Engineer: The target is glutathione S-transferase from Pseudomonadota.

Target sequence: PPSLLSGRVGSEMCIRDRIPADPRAALRMRQLEALADGVMEAAQALVREKARPAAQQSEQELLRQREKVARGLDRLEACAADGTLRGDEVNLATISTACAIAYLNFRRVAPGWCATRPQLVKLVDALFQRASFARTEPPRT

Starting binder: MSKDDISDEEFRELLKQLSPLTLYLLFKLMEEAYKAAGASDEEIDELRAVGKEVGMDPSDFSDDNQ

Modelled complex:
């Protein structure tokens, strides 16, 4: 292996920069990650309920999970709006947020989520255009 | 250098720190995108191997297979 492998120590330090040294900032990042996870969990619950025979589906359960998704997205929108969640950063919170949105779109769980959440849209669009997120795309050739 | 200078190895190390749910859904979504783009069985197998390497474990998430 070339001597450039020694420079990977510096690359691992870049990974450490993705988790803030400030304890309050690190906590906020983990809280945002958990918020995105909650959206994904609620979305999975909706997919599970909708897969049941129509006569067996609980309208109360569907409403409950839809409300969880909506509340979680509104909180992410607020964080995007005030700058605590940023489209120019690759970290646990932004990856989790992008994944949650991609999952909602893939499963069509919350159609229309974009209409009331422009800052979240802008954030996720920026993330999907980053070279690091391009690593999640299939090879072109 | 900008935030886009994260290496493949750095990105994999970051992926290892994701929650199990996020990691599962991320790789599920990538696999669906690969299939939609016409990826070969070999390319899908390689993606799954990367998932295993970073800790993706589908056993706890079977209900998303609907």

Analyst: All structures and binding outcomes here are computed predictions, not measurements.

Engineer: What is the net effect on binding of histidine in place of the binder's Gln17?

Analyst: A predicted gain, so this design becomes the reference. Gln17, in the first helix, rests against target Leu92. Histidine keeps that contact, reaches target Ile15 and Ile19, and adds a backbone hydrogen bond to Arg30, though binder Glu10 leaves Ile15. The flat ring probably covers this hydrophobic patch more fully.

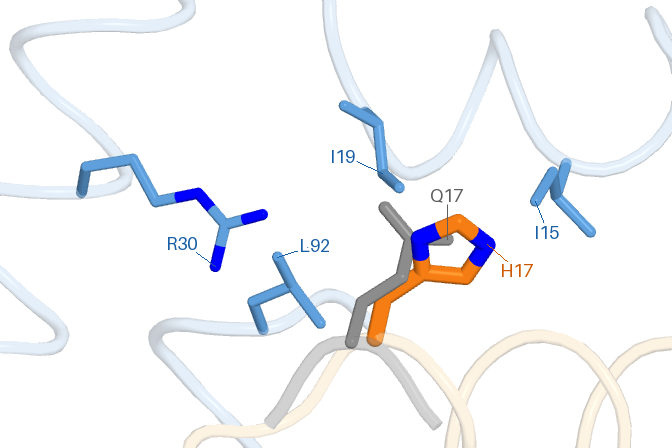
Histidine (orange) in place of Gln17 (gray), with target Ile15, Ile19, Arg30 and Leu92 in blue. Dashes in these pictures mark polar contacts in a single prediction; only those that persist from model to model count as bonds in the text.

Engineer: What does tyrosine in place of Leu14 do to the strength of the complex?

Analyst: It weakens the predicted complex greatly, so leucine stays. This first-helix leucine nestles among target Arg18, Ile19, Val90, Asn91, Leu92 and Ile95. The tyrosine design cannot be placed reliably, perhaps because a long, polar-tipped ring overfills that pocket.

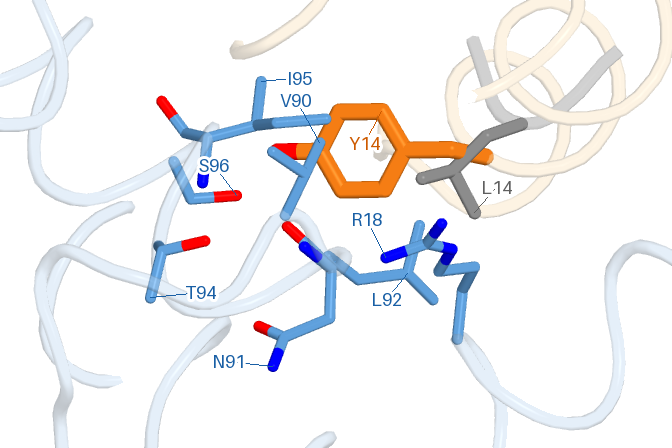
Tyrosine in place of Leu14, laid onto the earlier pose beside target Arg18, Val90, Leu92 and Ile95.

Engineer: Would the binder bind better or worse with methionine in place of Phe11?

Analyst: Worse, by prediction, and phenylalanine is kept. From the first helix, its ring presses against target Val90, Ile95 and Ser132, which methionine only grazes. A slim, flexible chain seems to fill this space less well.

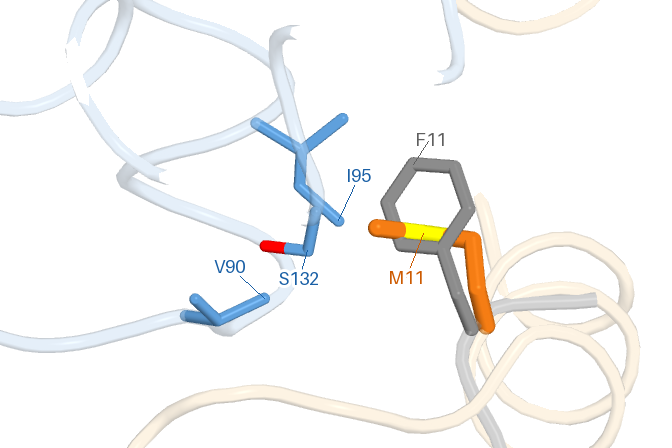
Methionine in place of Phe11, with target Val90, Ile95 and Ser132.

Engineer: What is the net effect of threonine in place of Leu21, phenylalanine in place of Leu25 and glycine in place of Ala33, together?

Analyst: A gain in modelled binding, and all three second-helix replacements enter the reference. Leu21 lies against target Glu41, whereas threonine hydrogen-bonds to it and also meets Asp37, plausibly suiting this acidic spot. Phe25 keeps leucine's contacts with target Met40 and Tyr103 and adds Gln44. Gly33 brushes target Pro138, where alanine has no lasting contact. Nearby, binder Thr22 trades packing against target Met40 and Cys99 for a hydrogen bond to Ser96. No single replacement can take the credit.

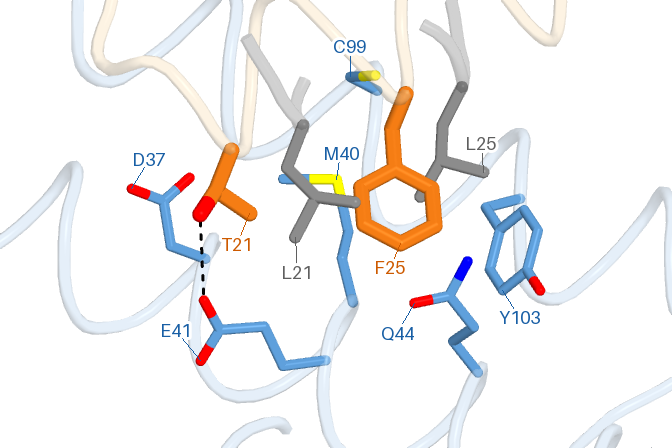
Phenylalanine in place of Leu25 and threonine in place of Leu21, with target Asp37, Met40, Glu41, Gln44 and Tyr103.

Engineer: What does glycine in place of Asp4 do to the complex?

Analyst: Nothing notable is predicted, so aspartate stays. In the binder's opening loop it leans on target Arg130. Glycine hydrogen-bonds to that arginine through its backbone instead, which may compensate.

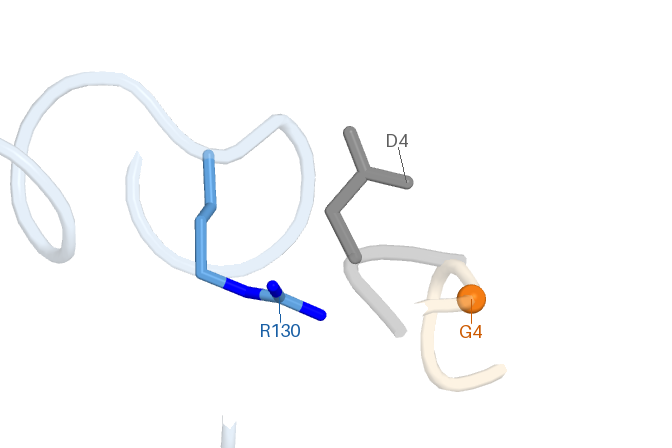
Glycine in place of Asp4, with target Arg130.

Engineer: Is binding better or worse with glutamate in place of Lys28?

Analyst: Neither, it is expected to be similar, and the reference stands. This second-helix lysine sits near the like charge of target Arg107, and glutamate forms a salt bridge there. However, binder Ser19 loses a hydrogen bond to target Glu33, possibly offsetting the better charge match.

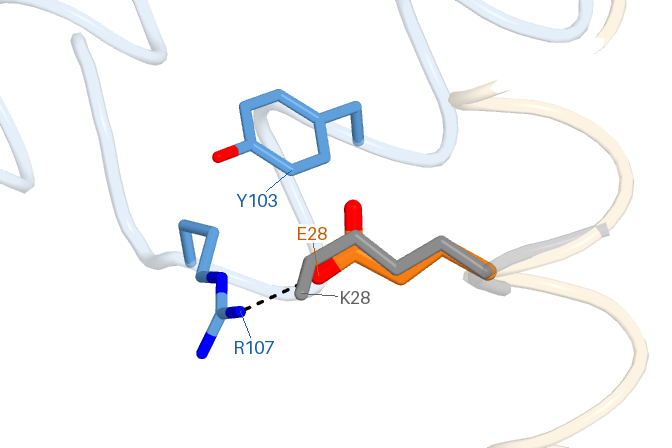
Glutamate in place of Lys28, with target Tyr103 and Arg107.

Engineer: What is the combined effect of isoleucine in place of His17, aspartate in place of Leu18 and tyrosine in place of Leu29?

Analyst: A large predicted loss, and none is kept. In the reference, His17 covers target Ile15, Ile19 and Leu92, the loop residue Leu18 meets target Leu92 and Ile95, and Leu29 in the second helix meets target Ala102, Tyr103 and Phe106. The new design has no dependable bound arrangement. Putting aspartate's charge against a hydrophobic surface could be costly, but any of the three may be responsible.

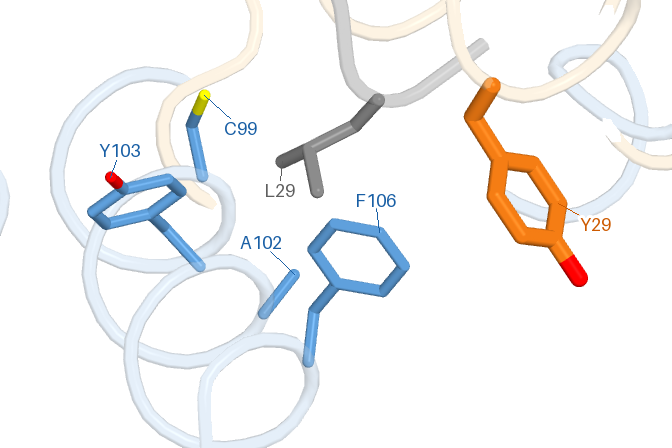
Tyrosine in place of Leu29, laid onto the earlier pose beside target Cys99, Ala102, Tyr103 and Phe106.

Engineer: How does alanine in place of Phe25 affect the strength of the complex?

Analyst: It weakens the modelled complex sharply, so phenylalanine remains. The ring spans target Met40, Gln44 and Tyr103, while alanine reaches only Tyr103. Binder Thr22 and Leu26 pick up target Cys99, and binder Tyr24 picks up Gln44, but these contacts apparently cannot make up for the missing bulk.

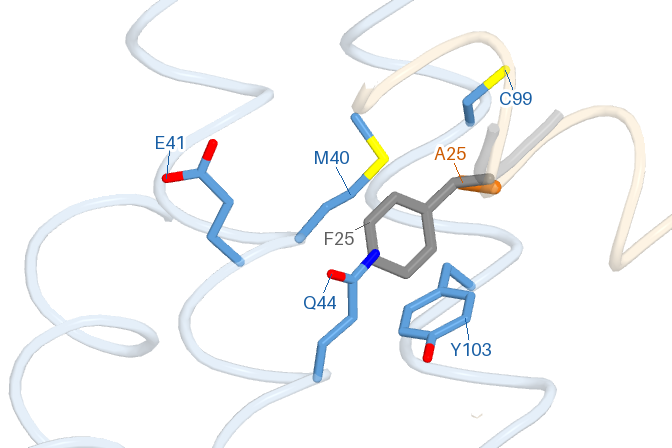
Alanine in place of Phe25, with target Met40, Gln44 and Tyr103.

Engineer: Would the design with asparagine in place of Met30 bind better or worse?

Analyst: About the same, by prediction, so methionine stays. From the second helix it touches target Leu4 and Thr136, and asparagine keeps only Thr136. A few packing contacts elsewhere also go, yet a long hydrophobic chain seems unnecessary here.

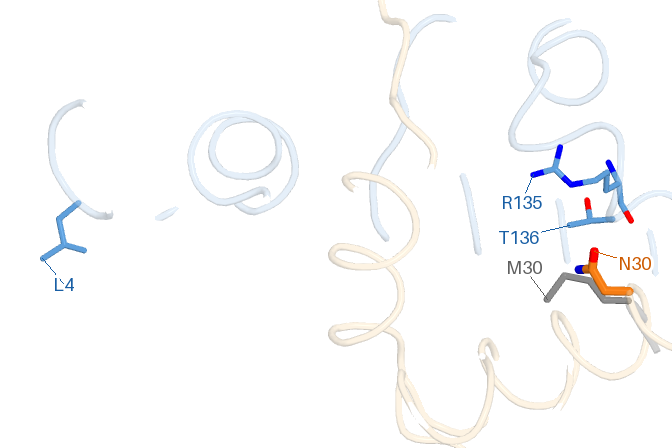
Asparagine in place of Met30, with target Leu4, Arg135 and Thr136.

Engineer: What is the net effect of isoleucine in place of Lys3?

Analyst: No net effect is predicted, and the reference is unchanged. In the opening loop, lysine's backbone hydrogen-bonds to target Arg130, which isoleucine merely skims. Binder Asp4 exchanges its packing against Arg130 for a salt bridge with target Arg18, suggesting an adaptable loop.

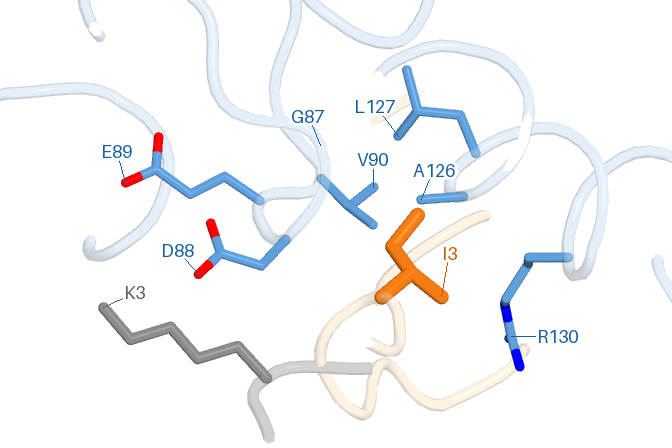
Isoleucine in place of Lys3, with target Glu89, Val90, Leu127 and Arg130.

Engineer: What does lysine in place of Tyr34 do to the complex?

Analyst: Little to its computed strength, and tyrosine is retained. Its ring, on the second helix, lies against target Pro138 and Pro139, whereas lysine finds no stable partner. Binder Leu26 and Leu29 gain contacts, including target Thr136 and Pro138 respectively, which may balance the loss.

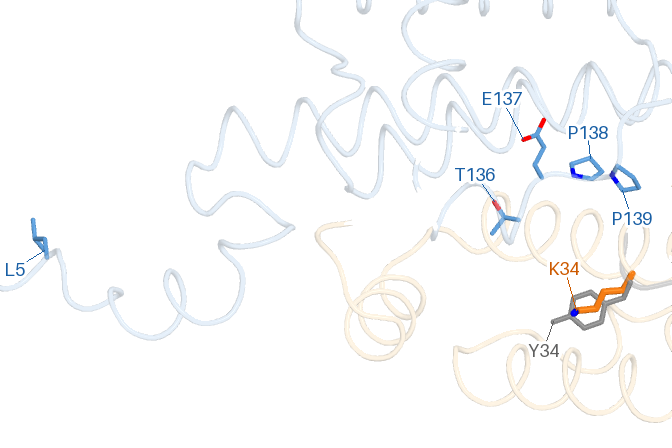
Lysine in place of Tyr34, with target Glu137, Pro138 and Pro139.

Engineer: Does the binder do better or worse with phenylalanine in place of Gln66?

Analyst: Better, by prediction, making this the new reference. Glutamine at the tip of the tail has no persistent contact. Phenylalanine settles against target Tyr103 and Phe106, with a backbone hydrogen bond to Tyr103. Binder Asp63 and Asn65 also engage target Arg48, through a salt bridge and a backbone hydrogen bond. Aromatic packing probably anchors the tail.

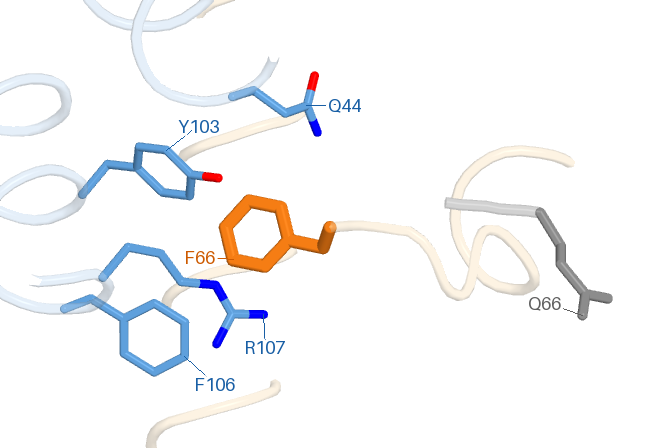
Phenylalanine in place of Gln66, with target Gln44, Tyr103, Phe106 and Arg107.

Engineer: What is the net effect of arginine in place of Phe66?

Analyst: A predicted loss, so phenylalanine stays. Arginine gives up the hold on target Tyr103 and Phe106, and binder Asp63 loses its salt bridge with target Arg48. Like glutamine, it appears too polar to settle on this aromatic patch.

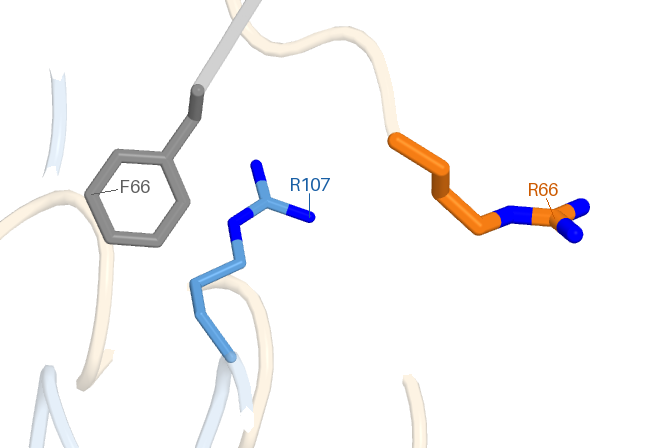
Arginine in place of Phe66, with target Arg107.

Engineer: What does isoleucine in place of Leu26 do to binding strength?

Analyst: Nothing notable in the prediction, and leucine remains. This second-helix residue lightly touches target Cys99 and Thr136, while isoleucine grazes Ile95 and Cys99. Neither fits tightly, which may be why the branching matters little.

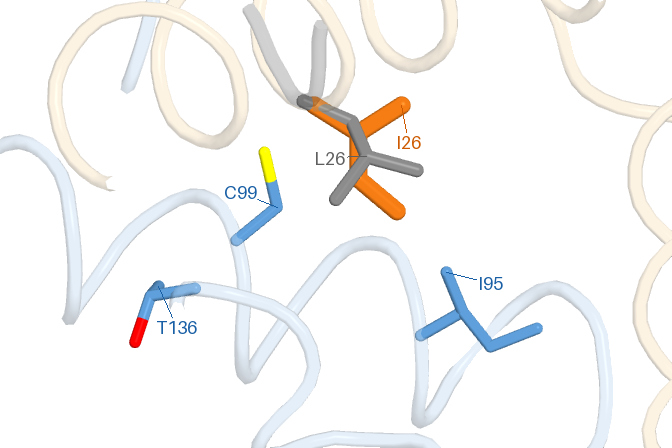
Isoleucine in place of Leu26, with target Ile95, Cys99 and Thr136.

Engineer: Would the binder hold the target more or less tightly with tyrosine in place of Phe25?

Analyst: Neither, as modelled, so the reference stands. Both rings contact target Met40, Gln44 and Tyr103, suggesting that the shared bulk matters more than the hydroxyl. Binder Tyr24 loses its hydrogen bond to Gln44 and the tail loses its bonds to target Arg48. The contacts don't explain why that costs so little.

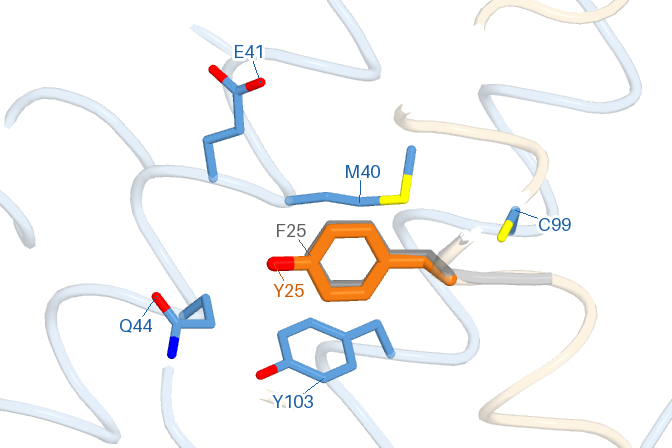
Tyrosine in place of Phe25, with target Met40, Gln44 and Tyr103.

Engineer: What is the net effect of lysine in place of Ile6?

Analyst: No net change is predicted, and isoleucine stays. In the opening loop it rests on target Arg18 and makes a backbone hydrogen bond to Arg135. Lysine keeps neither, the binder shifts, and its Asp4 and Asp8 lose salt bridges to target Arg130 and Arg135. These losses leave the similar outcome unexplained.

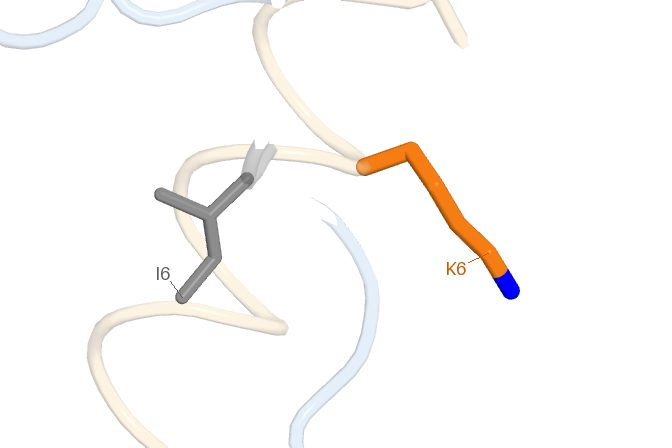
Lysine in place of Ile6, with the old binder laid onto the new pose and no target residue near enough to draw.

Engineer: Which design is best overall?

Analyst: The one carrying His17, Thr21, Phe25, Gly33 and Phe66, which is predicted to bind far better than the start, with a confidently modelled interface.

Its sequence: MSKDDISDEEFRELLKHLSPTTLYFLFKLMEEGYKAAGASDEEIDELRAVGKEVGMDPSDFSDDNF

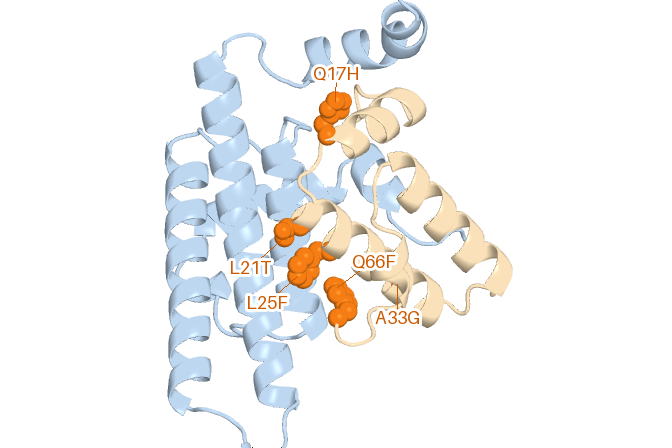
The whole final complex, with the target pale blue, the binder pale orange and side chains that differ from the start as orange spheres.

Engineer: What does this target want from a binder?

Analyst: The predictions favor well-fitted packing in two regions. Around target Ile19, Val90, Leu92 and Ile95, they prefer phenylalanine at binder position 11, leucine at 14 and histidine at 17. Around target Met40, Tyr103 and Phe106, they favor a large side chain at binder position 25, with phenylalanine and tyrosine comparable, and phenylalanine at 66. Binder Leu18 and Leu29 also line these regions, though neither is replaced alone. Between them, the binder's small polar Ser19, Thr21 and Thr22 hydrogen-bond to the target's acidic strip of Glu33, Asp37 and Glu41.

The replacements at binder positions 3, 4, 6, 26, 28, 30 and 34 make little predicted difference, even when they add a salt bridge. The predictions argue against methionine at 11, tyrosine at 14, alanine at 25, arginine at 66, and the combination of Ile17, Asp18 and Tyr29.